Client: The target is a homolog of the translation factor SUI1, from DPANN archaea. Where does the nanobody sit?

Target sequence: MEICPKCGLPKEACICGKLIRSRQKIKIIRDKRRFGKIVTVVSGFDDESDLREIAKELKSELACGGTYKDKKIELQGDQVKKAKQKLINMEFEVEDM

Starting nanobody: QVQLVESGGGMVQPGGSLRLSCAASGFTISSYSMSWVRRAPGKGPEWVSYISSFRGRILYADSVKGRFTISRDNAKNTLYLQMNSLKPEDTALYYCARIDYSRGYEIYWGQGTQVTVSS

In silico complex, binder last:
Amino acid sequence: MEICPKCGLPKEACICGKLIRSRQKIKIIRDKRRFGKIVTVVSGFDDESDLREIAKELKSELACGGTYKDKKIELQGDQVKKAKQKLINMEFEVEDM
Amino acid sequence: QVQLVESGGGMVQPGGSLRLSCAASGFTISSYSMSWVRRAPGKGPEWVSYISSFRGRILYADSVKGRFTISRDNAKNTLYLQMNSLKPEDTALYYCARIDYSRGYEIYWGQGTQVTVSS
């Protein structure tokens, strides 16, 4: 088993400079809606198998409302920074904005 | 403030079992990936086991596969390492660690709990 010399974790858990390879690259954007409301849209999921649970984790950690459908998660408010931090700690690769 | 306290170590004969506990405070254990690391006398740290925050993905070092089981109890905010079929080479100071990937691999360590396996 190969251990990363920088962090001491096995390569399968190491994200030094790179996340664990995945088909999904997550994108997070602000979307302005009617009446000046802001939502945070999280997209880039390959399918919907984990979407319900990912949305639950995001809503819980960020203490915000939100919905999911069509391989996207919508969070109430401007949650881009918090959502990025949480998704990285869930080992997702998140695109730069 | 973040704190990790390991316990459950002790002296056992080869073939024995121990369960280590890591009580976490200042954060929710399920929100972070967690790891067990050990340091044998005269050696550097050796990674032992890992559990991810999302979906509980579990990894073991080859030297402990089939003998050790990592788990966590979110209600008690505690990480466990069940160690079976212990060998003298498992003798070490065992630490639990919290991993924060979003902050450049920020790792918090406990003080460790000693495991000694000898006849």

Consultant: The modelled site joins the target's cysteine-rich N-terminal segment to helical stretches around Glu53 and Asn89. Numbering is sequential along each chain, with no antibody scheme. All structures and effects here are computed, and none is confirmed by experiment. Each variant is compared with its parent, the best design so far.

Client: Does p.Tyr50Asp leave the binder's affinity intact?

Consultant: No, predicted affinity drops. Binder Tyr50 rests against target Ala13 and hydrogen-bonds to target Glu91. The variant has no reliable pose, but aspartate presumably gives up that packing and brings a negative charge near the glutamate.

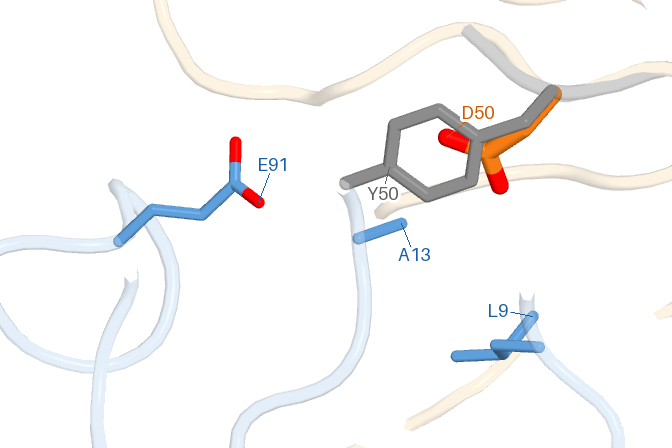
p.Tyr50Asp laid onto the parent's pose, with the old side chain gray, the new one orange, and target Leu9, Ala13 and Glu91 blue. Only one of the repeated predictions is pictured each time, with dashes for its possible hydrogen bonds; some don't hold up in repeat predictions, and the text doesn't count them.

Client: In short, what is the expected effect of p.Ser52Gly + p.Ser53Ala?

Consultant: Essentially none is expected, so the parent stays. Binder position 52 only grazes target Glu91 either way. Binder Ala53 loses serine's hydrogen bond to the target's Asn89 backbone, but binder Ser33 gains one to target Glu91, which may compensate.

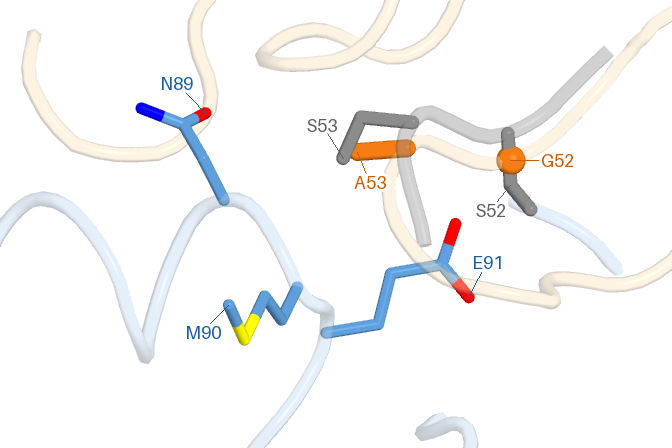
p.Ser52Gly + p.Ser53Ala beside target Asn89, Met90 and Glu91.

Client: Is the p.Gly56Asn + p.Tyr101Arg variant a stronger binder?

Consultant: No, it is predicted to bind about as well, and is not kept. Binder position 56 makes no steady contact in either form. Binder Tyr101 lies against target Ile15, Ile88, Asn89 and Glu91. In a shifted pose, arginine trades that packing for a salt bridge to Glu91 and a hydrogen bond to the target's Lys6 backbone, apparently an even exchange.

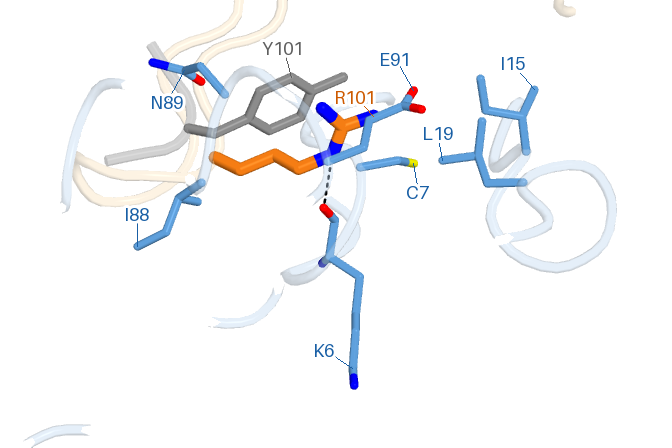
p.Tyr101Arg among target Lys6, Ile15, Asn89 and Glu91.

Client: Is p.Ser33Ala + p.Tyr101Arg expected to bind less well than the parent?

Consultant: No, comparable binding is expected, and the parent stays. Binder position 33 loses only a glancing contact with target Asn89. The pose shifts, and binder Arg101 meets target Lys6, Cys7 and the Ile88 backbone. Its own backbone still hydrogen-bonds to Asn89, perhaps helping this parent tolerate the change.

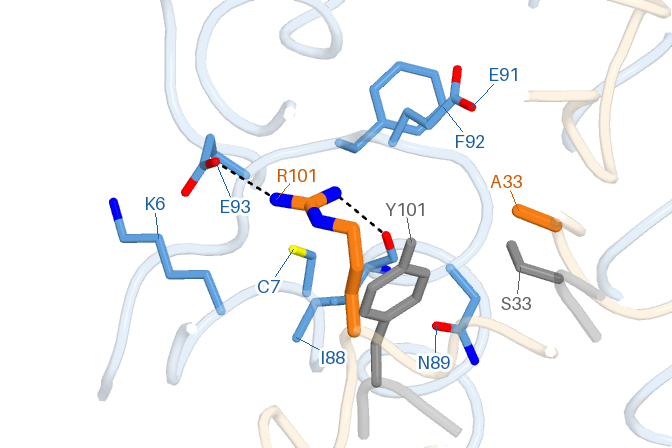
p.Ser33Ala + p.Tyr101Arg with target Lys6, Cys7, Ile88 and Asn89.

Client: Is binding lower or higher after p.Tyr101Ala + p.Tyr105Phe?

Consultant: Lower, by prediction, with no dependable pose. Alanine removes the binder's Tyr101 ring, while phenylalanine lacks the hydroxyl of binder Tyr105, which hydrogen-bonds to the target backbone at Ile15 and Cys16. Either loss could be responsible.

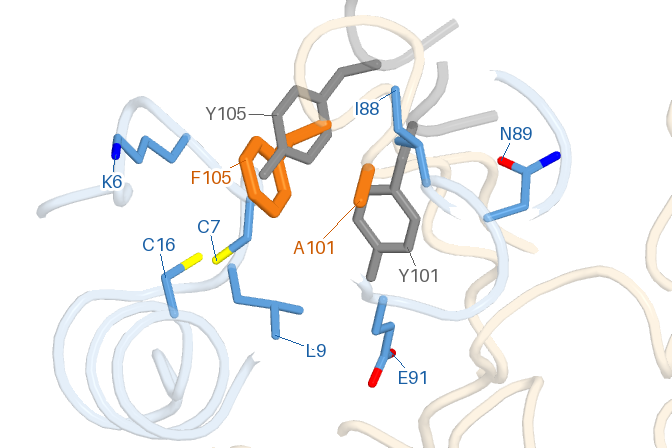
p.Tyr101Ala + p.Tyr105Phe near target Cys7, Leu9, Cys16 and Ile88.

Client: Does affinity survive p.Tyr32Asn + p.Arg55Lys intact?

Consultant: No, computed affinity falls. Binder Tyr32 only brushes target Asn89, whereas binder Arg55 forms salt bridges with target Asp50 and Glu53. Lysine keeps the charge but may span those carboxylates less well. With paired mutations and an uncertain pose, the cause stays open.

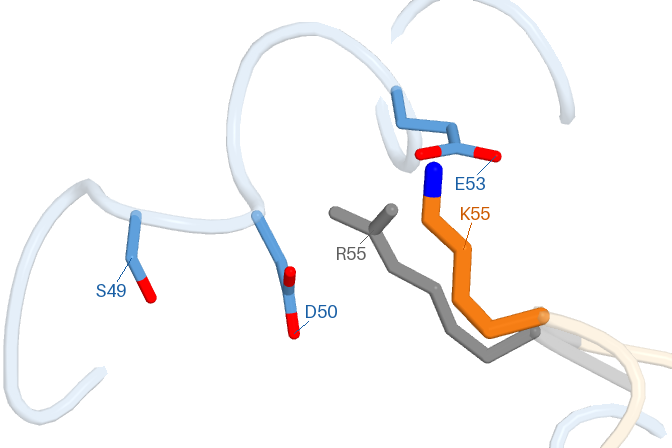
p.Arg55Lys laid onto the parent's pose, beside target Ser49, Asp50 and Glu53.

Client: What effect should I expect from p.Ser102Ala?

Consultant: It is expected to enhance binding, and this variant becomes the parent. Like the serine, binder Ala102 sits against target Gln85 and Ile88, and it hydrogen-bonds to target Asn89 through its backbone. A methyl group probably suits the neighboring isoleucine better than a hydroxyl, which is costly to take out of water.

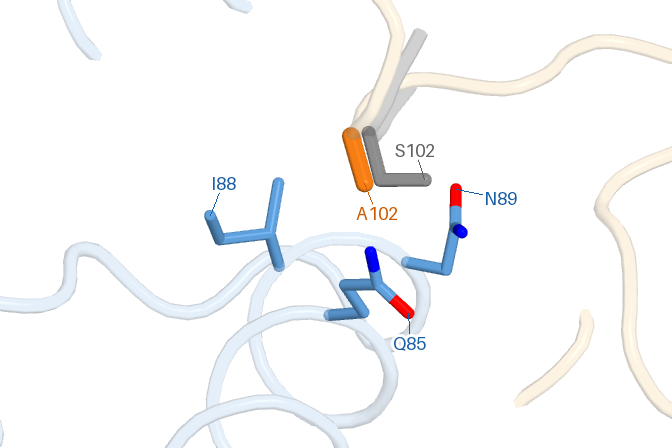
p.Ser102Ala with target Gln85, Ile88 and Asn89.

Client: Does p.Ser35Met + p.Tyr105Gly make a stronger binder?

Consultant: Yes, far stronger in the prediction, and both mutations carry forward. Binder Met35 reaches target Leu9, where serine had no steady contact. Binder Gly105 gives up the ring's contacts with target Cys7 and Cys16 and just skims Ile15. Binder Trp47 takes over from Ile99 against target Leu9, and binder Ile107 meets target Ile15. Removing the ring may let these nonpolar surfaces settle together, though neither mutation can be credited alone.

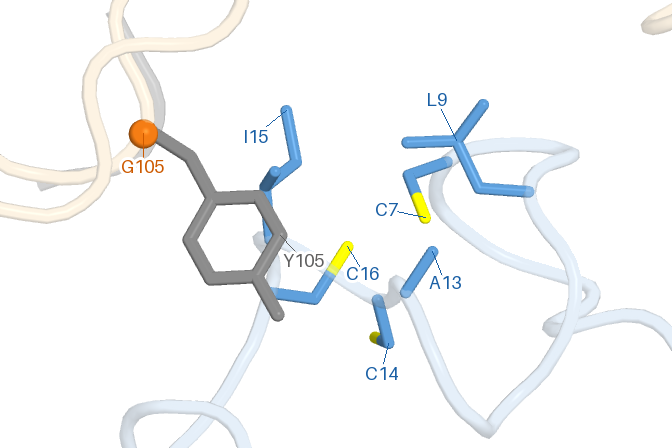
p.Tyr105Gly near target Cys7, Leu9, Ile15 and Cys16.

Client: Is weaker binding predicted for p.Tyr101Arg + p.Gly105Tyr?

Consultant: Yes, much weaker binding is predicted. Binder Arg101 loses tyrosine's packing against target Ala13, Ile15, Leu19 and Ile88. The binder's restored Tyr105 lies against target Lys6 and Cys7, and the newly gained contacts of binder Trp47 and Ile107 disappear. Since arginine is tolerated in earlier variants, the returning bulk may be to blame, or this parent may depend more on Tyr101.

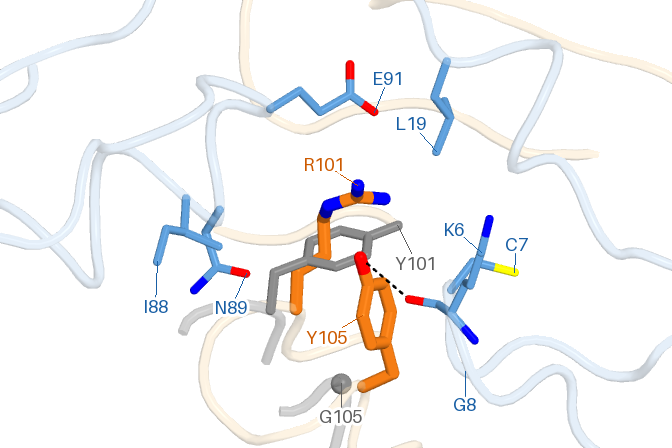
p.Tyr101Arg + p.Gly105Tyr among target Lys6, Cys7, Asn89 and Glu91.

Client: After p.Tyr32Arg + p.Gly105Pro, is binding lower or higher?

Consultant: Far higher, as modelled, making this the new parent. Binder Arg32 keeps tyrosine's contact with target Asn89 and adds a salt bridge to target Glu61, although it lies near the target's positive Lys86 and binder Ser31 loses its bond to Glu61. Binder Pro105 nestles against target Cys7 and Leu9 and may stiffen the loop. Binder Met35 moves from target Leu9 to Pro10, and framework Pro45 engages target Met1. Either mutation, or both, could supply the gain.

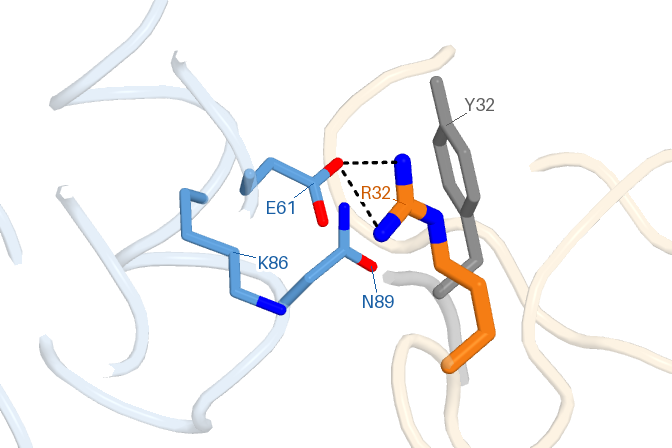
p.Tyr32Arg with target Glu61, Lys86 and Asn89.

Client: Does p.Asp100Asn + p.Pro105Lys leave affinity intact?

Consultant: No, predicted affinity drops sharply. Binder Asn100 still hydrogen-bonds to target Asn89, but binder Lys105 hardly reaches target Cys7 and Gly8. The pose shifts, and binder Arg32 loses its salt bridge. A long, charged chain may fit poorly where proline sits, though the charge removed at binder position 100 could also matter.

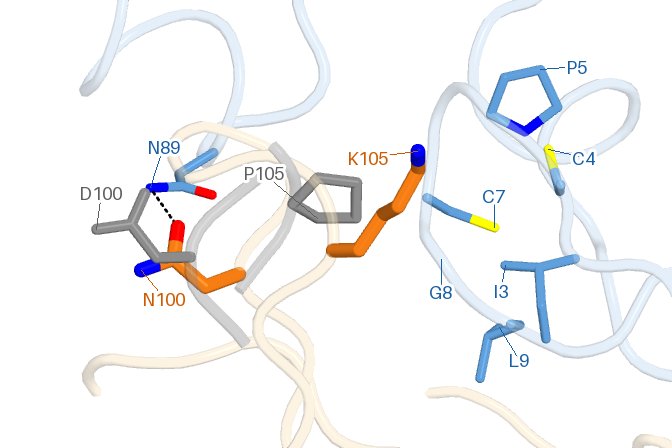
p.Asp100Asn + p.Pro105Lys near target Cys7, Gly8, Leu9 and Asn89.

Client: Briefly, what is p.Tyr50Ile + p.Ser52Phe expected to do?

Consultant: It is expected to diminish binding greatly. In the parent, binder Tyr50 and Ser52 hydrogen-bond to target Glu91 and Arg21, respectively. Neither new side chain can do that, and phenylalanine may crowd the site, although there is no trustworthy pose to show it.

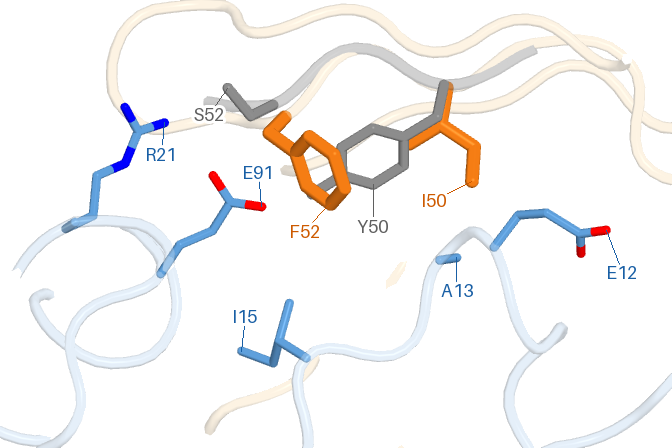
p.Tyr50Ile + p.Ser52Phe laid onto the parent's pose, with target Ala13, Arg21 and Glu91.

Client: Is the p.Asp100Leu variant a stronger binder?

Consultant: No, it is predicted to be far weaker, and cannot be placed reliably. Binder Asp100 hydrogen-bonds to target Asn89. Leucine's side chain offers that amide no partner, which suggests the position needs a polar group.

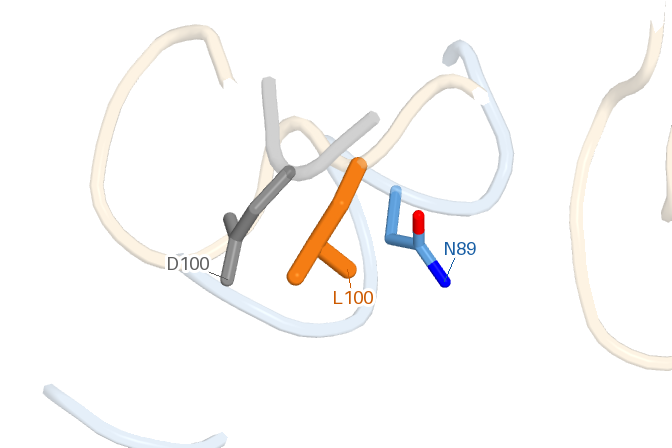
p.Asp100Leu beside target Asn89.

Client: Would p.Arg32Ser + p.Pro105Phe be expected to bind less well than the parent?

Consultant: Yes, far weaker binding is expected. Serine cannot replace binder Arg32's salt bridge to target Glu61, and phenylalanine may be too large for proline's place against target Cys7 and Leu9. Both are inferences, since the variant's pose is unresolved.

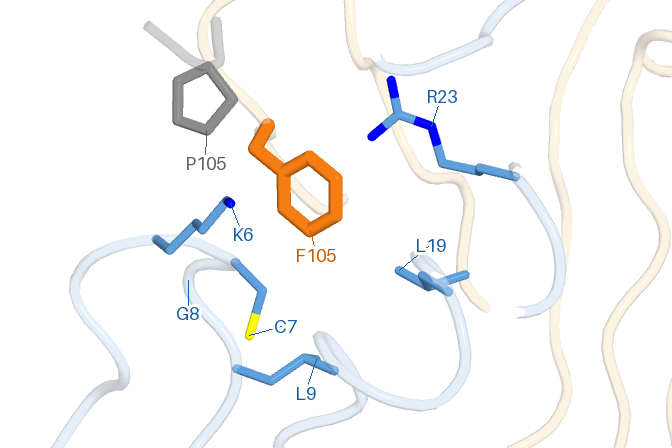
p.Pro105Phe near target Lys6, Cys7, Gly8 and Leu9.

Client: Is binding lower or higher with p.Ser53Ala + p.Phe54Tyr?

Consultant: Much lower, by prediction. Binder Ala53 loses the hydrogen bond to the target's Asn89 backbone. Binder Tyr54 still touches target Glu53, Ile54, Met90 and Phe92 but no longer Arg21 or Asp50, and binder Arg55 loses its bridge to Asp50. Because Ala53 is tolerated in an earlier pairing, the added hydroxyl is the likelier cause, though it is not isolated.

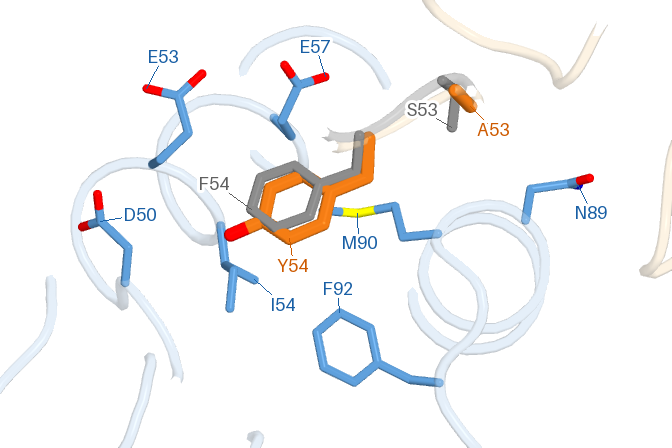
p.Ser53Ala + p.Phe54Tyr among target Asp50, Ile54, Asn89, Met90 and Phe92.

Client: Is affinity intact after p.Arg32Ser + p.Tyr101Arg?

Consultant: No, computed affinity falls steeply. Binder Ser32 makes no lasting contact, so the bridge to target Glu61 is gone. Binder Arg101 pairs with target Glu91 but loses tyrosine's hold on target Leu9, Ala13 and Ile15. The pose shifts, and binder Pro105 leaves target Cys7 and Leu9. The new salt bridge apparently cannot repay those losses.

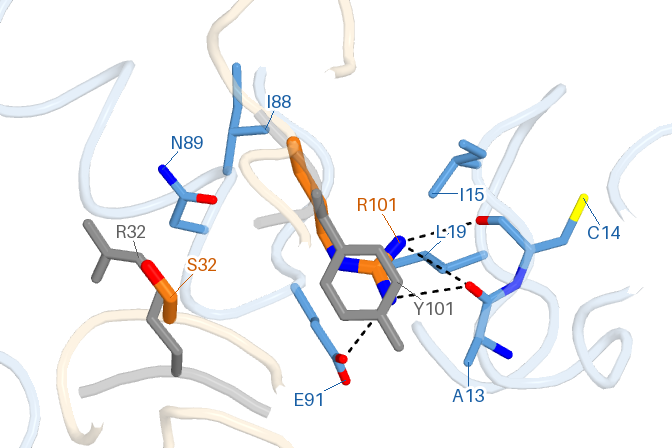
p.Arg32Ser + p.Tyr101Arg with target Ala13, Ile15, Ile88 and Glu91.

Client: Which design ranks best overall?

Consultant: The one carrying p.Tyr32Arg + p.Ser35Met + p.Ser102Ala + p.Tyr105Pro. It is predicted to bind far better than the start, with a confidently modelled interface.

Its sequence: QVQLVESGGGMVQPGGSLRLSCAASGFTISSRSMMWVRRAPGKGPEWVSYISSFRGRILYADSVKGRFTISRDNAKNTLYLQMNSLKPEDTALYYCARIDYARGPEIYWGQGTQVTVSS

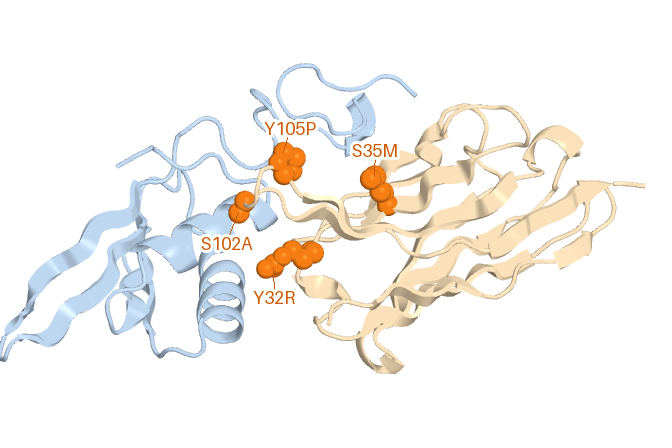
The whole final complex, with the target pale blue, the binder pale orange and side chains that differ from the start as orange spheres.

Client: What does this target want from a binder?

Consultant: Around target Asn89, the predictions favor hydrogen-bond partners, notably binder Asp100 and the backbone of Tyr101, with a small nonpolar Ala102 against target Ile88. The binder's Tyr101 ring spans target Ile15 and Ile88; arginine there is tolerated only in variants of the starting design.

For the target's acidic residues, they favor binder Arg32 facing Glu61, binder Arg55 facing Asp50 and Glu53, and binder Tyr50 bonding to Glu91. For its nonpolar patches, they favor binder Phe54 against target Ile54, Met90 and Phe92, and binder Met35 with a compact Pro105 along target Cys7 to Pro10.

They disfavor an acid at binder position 50 and leucine at 100. Less certainly, since these mutations come in pairs, they also argue against large side chains at binder positions 52 and 105, tyrosine at 54, and losing the arginine at 32.